Designing a nanobody against an archaeal CheW

An exposed protein surface poses a problem of compensation: each polar group that a binder buries loses water and needs a new partner, while nonpolar groups need a close fit. This site mixes strand backbone, valines, glutamines and charged side chains. It belongs to the purine-binding chemotaxis protein CheW from Haloarculaceae.

Target: MATAQDSQTQKIEFTLGGQMYCVDVRYVTEVANVRDITPIPGASAHVKGMMDLRGRTTSIIDPKIVFDIEDTGDAESILVFDPAEVDDGAVGWIVNEVTQVAEIDETEVGDALAGSNDAVRGILHRDDEFVIWVDPNGISL

Starting nanobody: QVQLQESGGGLVQPGGSLRLSCAASGSDISKYYMGWYRQPPGKQREWVATILLSGSTLYADSVKGRFAISRDNAKNTVYLQMNDLKPEDTAVYYCNAFRRNESSWGQGTQVTVSS

The two are predicted to dock like this:
Amino acid sequence: MATAQDSQTQKIEFTLGGQMYCVDVRYVTEVANVRDITPIPGASAHVKGMMDLRGRTTSIIDPKIVFDIEDTGDAESILVFDPAEVDDGAVGWIVNEVTQVAEIDETEVGDALAGSNDAVRGILHRDDEFVIWVDPNGISL
Amino acid sequence: QVQLQESGGGLVQPGGSLRLSCAASGSDISKYYMGWYRQPPGKQREWVATILLSGSTLYADSVKGRFAISRDNAKNTVYLQMNDLKPEDTAVYYCNAFRRNESSWGQGTQVTVSS
């Protein structure tokens, strides 16, 4: 009997600046509005601060700093990650726009380019654009 | 293993409303990312809406402001309220349950928007 290989996964797509990115849906429990973020003295440059989410203090990372993306002034949202799925616990990313959920055949994802940030899992080419697949665990607090 | 059954489809005039239901069995949907997809005639299946574990909702641009996804965990059921329906909303609508890289799909329910 042939074993079916399940390569289909769901990704949440979002923008940083004008560039499209995605993460596995299983990481994201909530998309929240940006609210009062309290800076953390001495934190890394990409750690924007802390925000209270449903009674849980959540560290907010700005991945635009990690990926060297210029801020376009677009509206922002927080991708809130499942603490059980992320090594650093209660973490979220501030992103520009969450655009869609897509079904992705992972066998069609190209390898990350040499020199890419460790968070980059690969590149999905779709029509005339590409989407950079990233792993939340690749960006430490 | 979750099993899904859609209902509530039918024929409706433009500007009308329908509410689709997706009854789940075999597992507790509170642990799943639940979504609606649709397949228009002669086209590929496309994403419509997703409700995340915390209740956050995401919508395709084409349905924002007109459709609302919701979840009733006590009834193990997900809904899609469709308002201000247009002919381009004509499709077979599928319920999806997703968890730990595993998708389960319903059999679909036909929605036809025609004057």
């Amino acid at each position: 009997m042939a074993t079916a290989q399940d390569s289909q996964t769901q990704k949440i797509e979002f923008t940083l600046g004008g560039q499209m990115y995605c993460v596995d849906v299983r990481y994201v429990t909530e998309v929240a509005n940006v609210r009062d973020i309290t800076p953390i003295p001495g934190a890394s440059a990409h750690v924007k601060g802390m925000m209270d989410l449903r009674g849980r203090t959540t560290s907010i990372i700005d991945p635009k700093i990690v990926f060297d993306i210029e801020d376009t002034g677009d509206a922002e949202s927080i991708l809130v990650f499942d603490p059980a799925e992320v090594d650093d616990g209660a973490v979220g990313w501030i992103v520009n726009e969450v655009t869609q959920v897509a079904e992705i055949d992972e066998t069609e994802v190209g390898d990350a380019l040499a020199g890419s940030n460790d968070a980059v899992r690969g590149i999905l080419h779709r029509d005339d654009e590409f989407v950079i697949w990233v792993d939340p665990n690749g960006i430490s607090l | 293993q979750v099993q899904l059954q859609e209902s509530g489809g039918g024929l409706v005039q433009p500007g009308g409303s329908l509410r689709l239901s997706c009854a789940a069995s075999g597992s507790d949907i509170s642990k799943y990312y639940m979504g609606w997809y649709r397949q228009p005639p002669g086209k590929q299946r496309e994403w419509v809406a997703t409700i995340l574990l915390s209740g956050s909702t995401l919508y395709a641009d084409s349905v924002k402001g007109r459709f609302a996804i919701s979840r009733d965990n006590a009834k193990n059921t997900v809904y899609l309220q469709m308002n201000d329906l247009k002919p381009e909303d004509t499709a077979v609508y599928y319920c999806n349950a997703f968890r730990r890289n595993e998708s389960s799909w319903g059999q679909g329910t036909q929605v036809t928007v025609s004057s």

All structures and binding effects here come from computation, not measurement. Numbering runs sequentially along each chain, without an antibody scheme.

At the start, the binder's CDR2 loop lies along target T29 to V31, its CDR1 reaches V25 to V28, and its CDR3 sits near T9, Q10 and V25. Its framework covers target Q100, V101 and E103. Each candidate swaps binder residues in the parent, the best design so far.

The first candidate carries S54N and S56I in CDR2, and is predicted to bind far less tightly than the parent. The two serines hydrogen-bond to the target backbone at T29 and V31 and rest against E30. The candidate has no reliable pose. Larger side chains may crowd this close approach, but neither swap can be blamed alone.

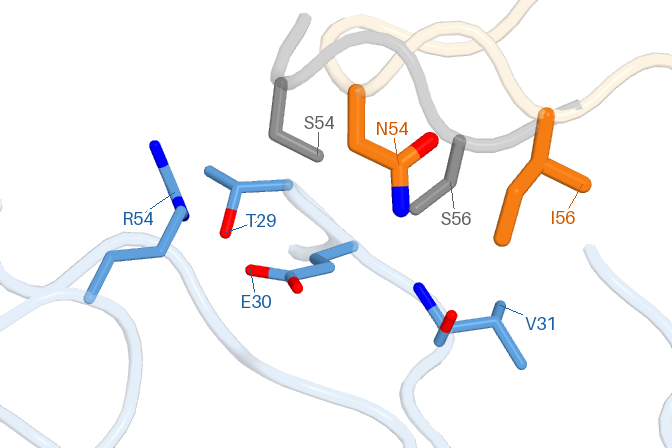
S54N and S56I beside target T29, E30, V31 and R54, with old side chains gray, new ones orange and target residues blue. These views use one predicted model apiece and draw its polar contacts as dashes; some don't hold up in repeat predictions, and the text doesn't count them.

With N101E in CDR3, computed binding compares favorably with the parent's. The asparagine only leans on target T9. Glutamate keeps that contact and forms a salt bridge with target R26, which seems to outweigh having the acidic D24 nearby. This candidate becomes the parent.

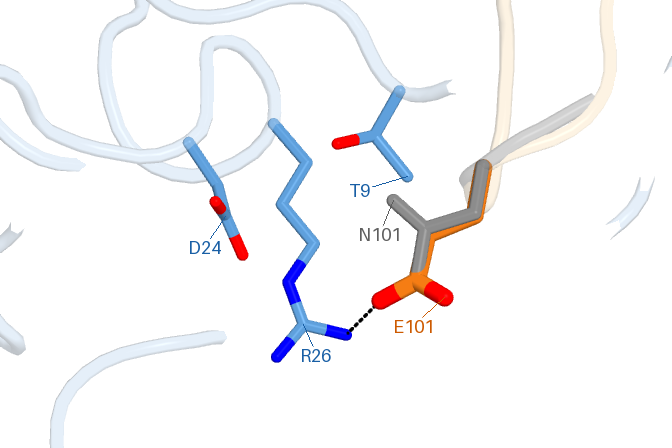
N101E with target T9, D24 and R26.

For S56D in CDR2 with S103L in CDR3, the prediction is a large loss of affinity. Binder S56 bonds to the backbone of target V31, while S103 only grazes Q10. No dependable pose emerges. An aspartate near target E30 could be repelled, though the leucine may also contribute. The parent stays.

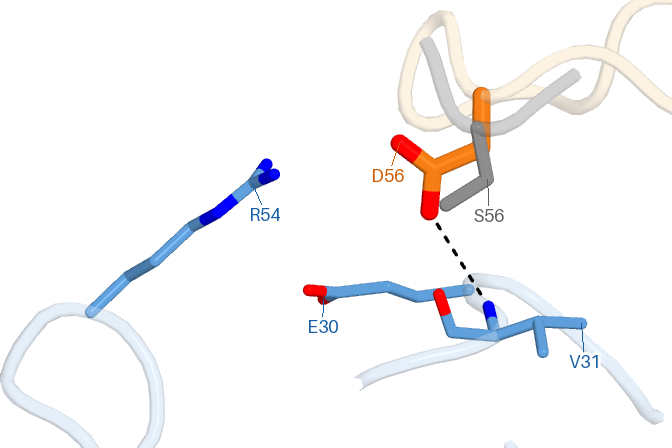
S56D with target E30, V31 and R54.

Modelling places the CDR2 swap L53E far below the parent. The leucine makes only glancing contact with target T29, and the glutamate ends up near target D82. Like charges could be a cost in this setting, though proximity alone does not establish the cause. The swap is not kept.

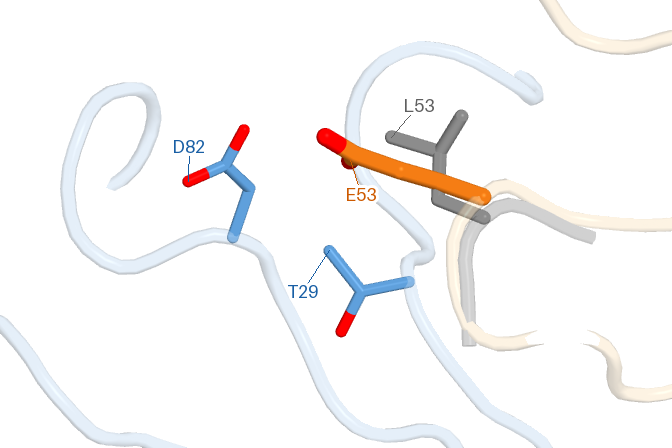
L53E with target T29 and D82.

Following L52F and S54N in CDR2, the binder is expected to hold the target much less tightly. Phenylalanine trades leucine's packing on target T29 and E30 for I12, V28 and T29. Asparagine hydrogen-bonds to E30 and the T29 backbone, but serine's backbone-to-backbone bond with T29 disappears. Binder S56 also loses its bond to target V31, and F98 its contact with V25. The added bulk probably displaces the loop, and the parent stands.

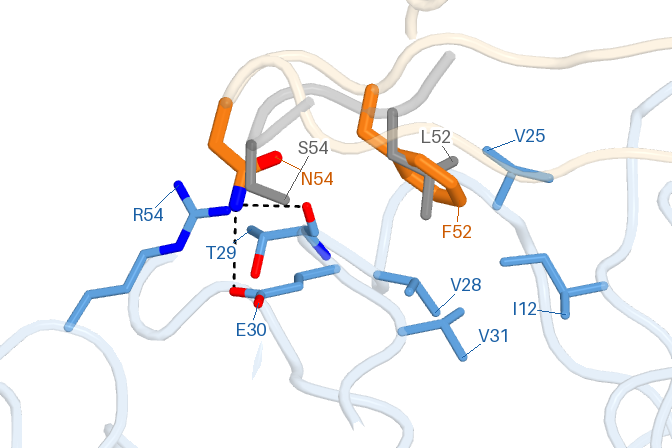
L52F and S54N with target I12, V25, V28, T29, E30, V31 and R54.

Computationally, F98T in CDR3 binds unfavorably relative to the parent. The ring packs against target Q10 and V25, whereas threonine offers only a hydrogen bond to Q10. Binder R100 also comes near the like-charged target R26. Here the new bond apparently fails to repay the lost packing, and the parent remains.

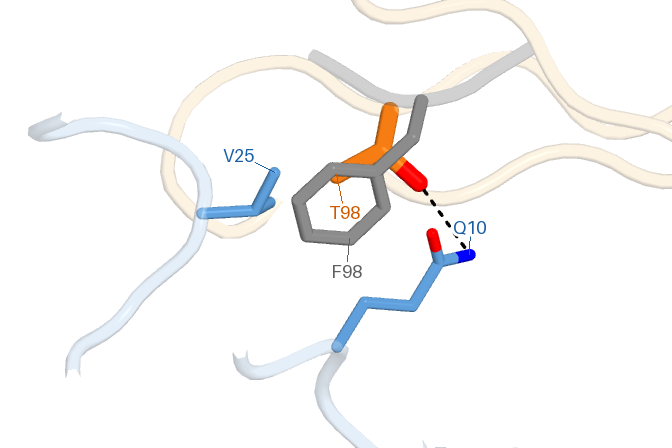
F98T with target Q10 and V25.

Pairing Y33V in CDR1 with F98T gives a predicted gain of affinity. Tyrosine packs on target V25, R26 and V28 and bonds to their backbone, while valine keeps only the V25 contact. Threonine now both bonds to target Q10 and reaches V25. Binder S103 gains a bond to Q10 as N96 loses one, and R100 settles against target E85.

This candidate differs from the previous one only by Y33V, so valine helps when T98 is present, perhaps by letting the loops sit closer. Its effect alone is untested. Both swaps enter the parent.

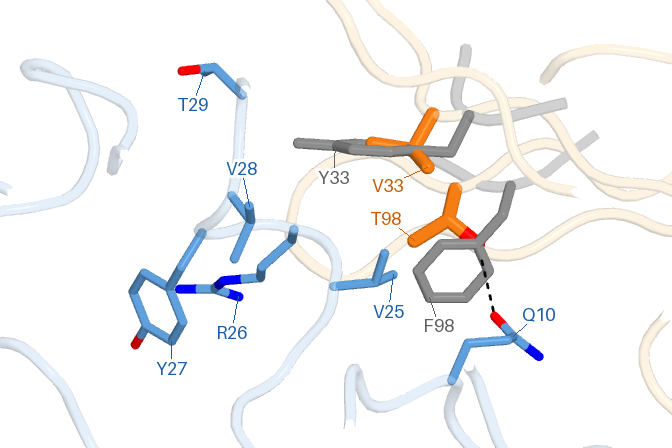
Y33V and F98T with target Q10, V25, R26, Y27, V28 and T29.

The combination of L53I in CDR2 and R100Y in CDR3 is modelled well below the parent. Isoleucine barely reaches target T29, on which leucine now packs. Tyrosine still lies against target E85 but cannot make arginine's salt bridge. Either loss could matter, and neither swap is kept.

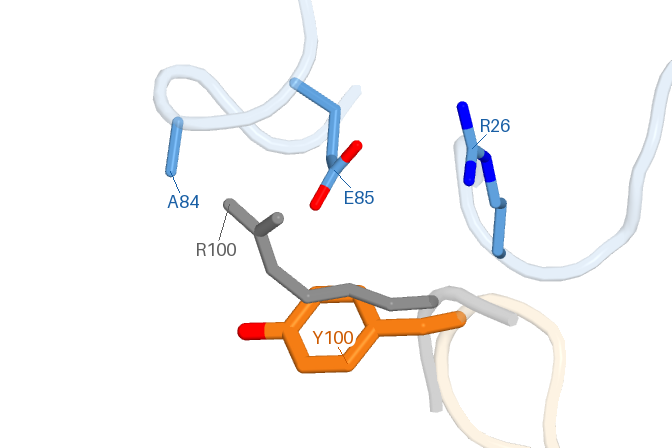
R100Y with target R26, A84 and E85.

With N96H at the base of CDR3, the binder is predicted to bind about as tightly as the parent. Histidine packs on and hydrogen-bonds to target Q10, which asparagine only brushes. However, binder T98 loses its hold on Q10 and V25, and R100 its packing on E85. The gains and losses seem to cancel, so the parent is unchanged.

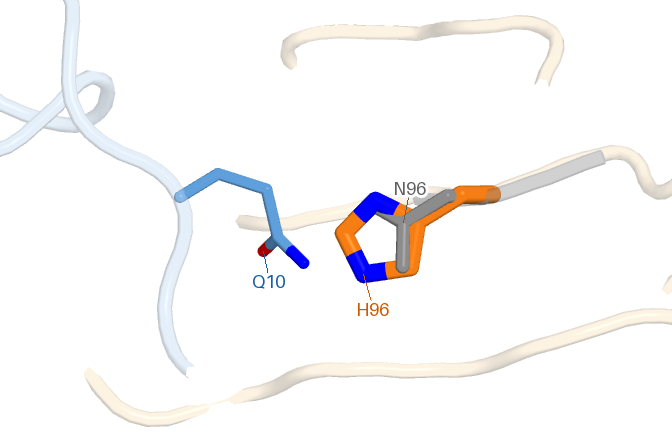
N96H with target Q10.

L53E returns, now alongside V33 and T98, and its computed binding compares favorably with the parent's. The contacts do not explain this: packing on target T29 is lost, the glutamate again lies near D82, and binder R100 stops packing on E85. The same swap can evidently have opposite effects in different parents. This candidate becomes the parent.

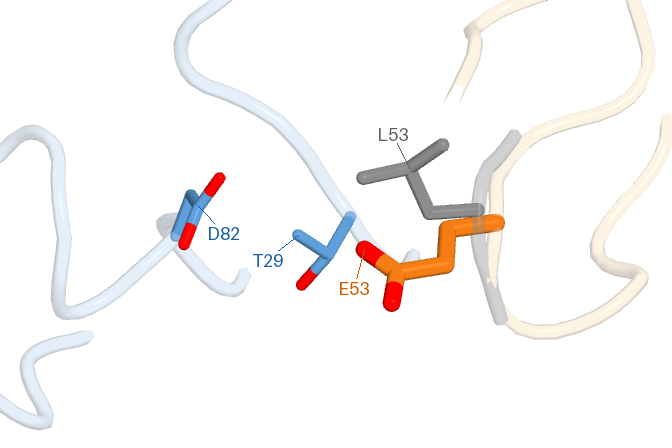
L53E with target T29 and D82.

For E53D in CDR2 with S103T in CDR3, the predicted outcome is a steep drop in affinity. The shorter acid rests on target T29 and is no longer close to D82. Threonine merely skims target Q10, losing serine's hydrogen bond. That loss may matter, but the two effects cannot be separated. The parent stays.

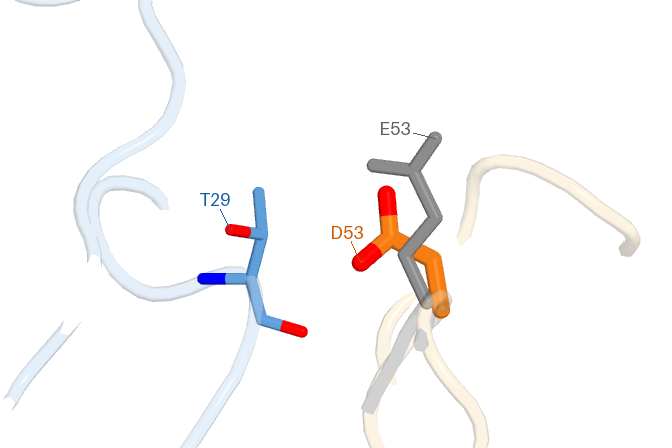
E53D with target T29.

Modelling puts T50K with L52R, in CDR2, far beneath the parent. Threonine hardly contacts target V101, while leucine packs on T29 and E30. The candidate finds no convincing pose. Two long, charged side chains may be hard to bury in this partly nonpolar area, and both are dropped.

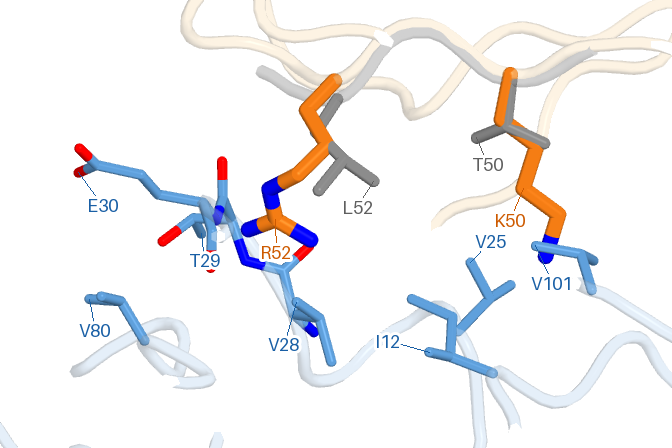
T50K and L52R, laid onto the parent's pose, with target I12, V25, V28, T29, E30, V80 and V101.

Following T98N in CDR3, the binder is expected to bind less tightly. Asparagine preserves the hydrogen bond to target Q10 and the contact with V25, but lacks the packing that threonine now makes on R26. Threonine's branched shape probably fits better next to binder V33, and it stays.

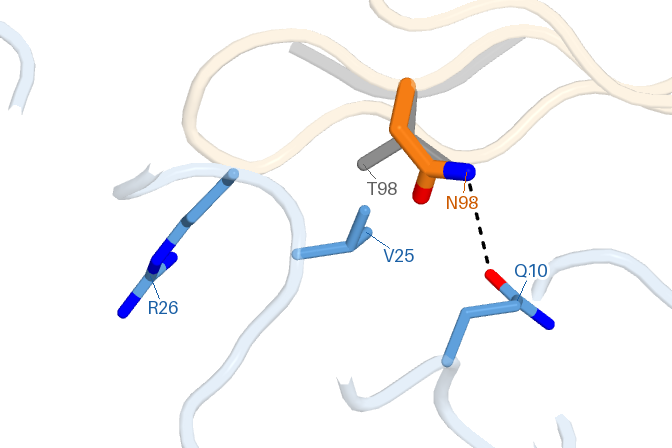
T98N with target Q10, V25 and R26.

Computationally, L52I with S56P in CDR2 binds much worse than the parent. No trustworthy pose replaces the one in which leucine covers target T29 and E30 and serine bonds to V31. Proline has neither a hydroxyl nor a backbone NH to donate, and isoleucine branches nearer the backbone. Either could disturb the loop, and neither is kept.

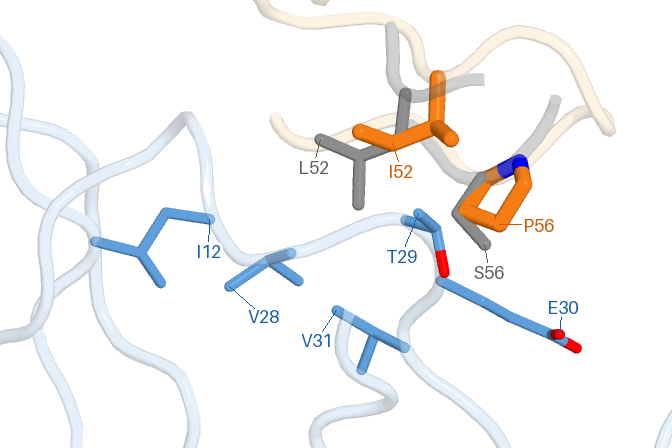
L52I and S56P, laid onto the parent's pose, with target I12, V28, T29, E30 and V31.

The prediction for E53Y in CDR2 is a large loss of affinity. Tyrosine removes the like-charge pairing with target D82 and packs on T29, which looks attractive locally. Yet binder Y37 and S103 both lose contact with target Q10, suggesting that the ring shifts the whole binder. Glutamate stays.

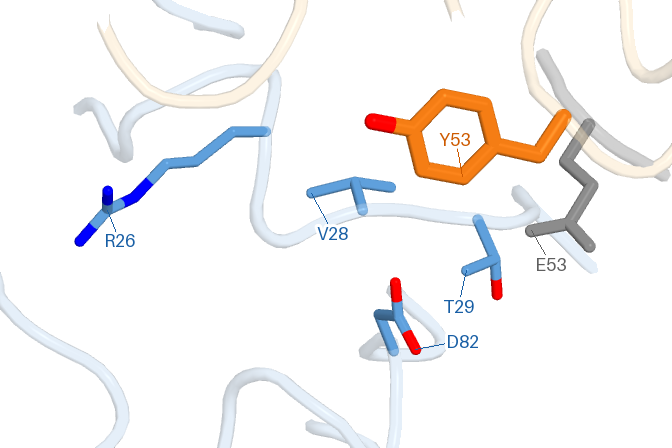
E53Y with target R26, V28, T29 and D82.

Modelling ranks R100L in CDR3 below the parent. Leucine packs on target E85, but arginine's salt bridge is gone. Together with the earlier tyrosine, this suggests that charge matters more here than packing. Arginine stays.

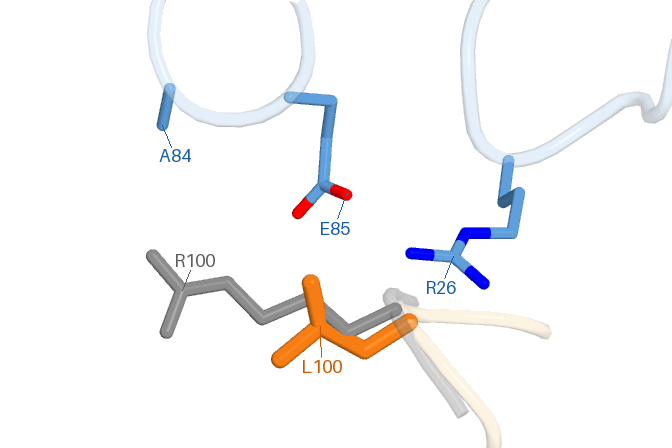
R100L with target R26, A84 and E85.

With L52N in CDR2, the binder is predicted to bind far less tightly. Leucine's packing on target T29 and E30 gives way to no credible pose at all. Asparagine is similar in size but polar, so a nonpolar side chain appears important here. The parent is retained.

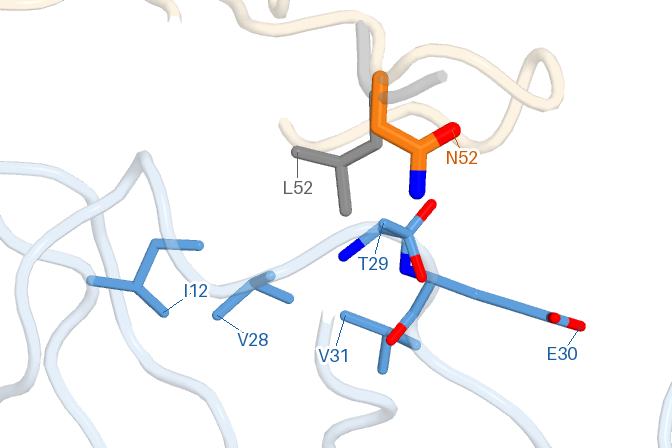
L52N, laid onto the parent's pose, with target I12, V28, T29, E30 and V31.

The best design overall carries Y33V, L53E, F98T and N101E. It is predicted to bind far better than the starting nanobody, with a confidently modelled interface.

Final nanobody: QVQLQESGGGLVQPGGSLRLSCAASGSDISKYVMGWYRQPPGKQREWVATILESGSTLYADSVKGRFAISRDNAKNTVYLQMNDLKPEDTAVYYCNATRREESSWGQGTQVTVSS

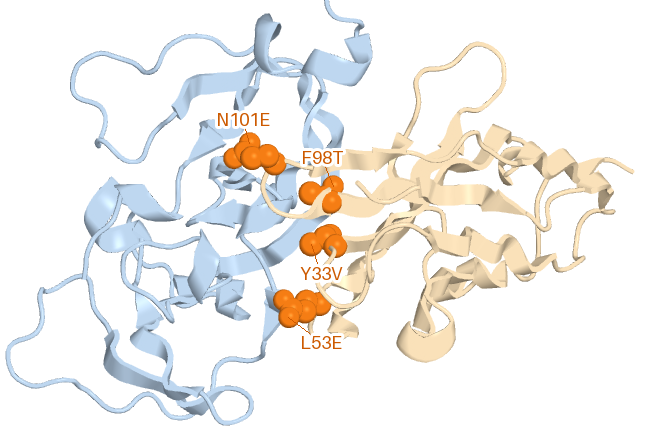
The final complex, with the target pale blue, the binder pale orange and the side chains that differ from the start as orange spheres.

Against this target, the predictions favor a close fit between CDR2 and the strand from T29 to V31. Binder L52 supplies nonpolar packing, and the small S54 and S56 bond to the target backbone. Every candidate that changes these positions fares much worse, although only L52N is tested alone. Glutamate is preferred at binder position 53, but only once V33 and T98 are present, and for no clear reason.

Around target Q10 and V25, the predictions favor compact side chains: binder V33 and T98 together against V25, with T98 and S103 bonding to Q10. They also favor complementary charges, with binder E101 facing target R26 and binder R100 facing target E85. The framework supplies the rest, though it is never varied: Y37, R45 and W105 meet target E103, W47 covers Q100 and V101, and the nearby CDR2 residue L58 rests on V98.

The changes to avoid, by these predictions, are added bulk or polarity at binder 52, replacing the CDR2 serines, an aromatic ring at 53, and giving up the positive charge at 100.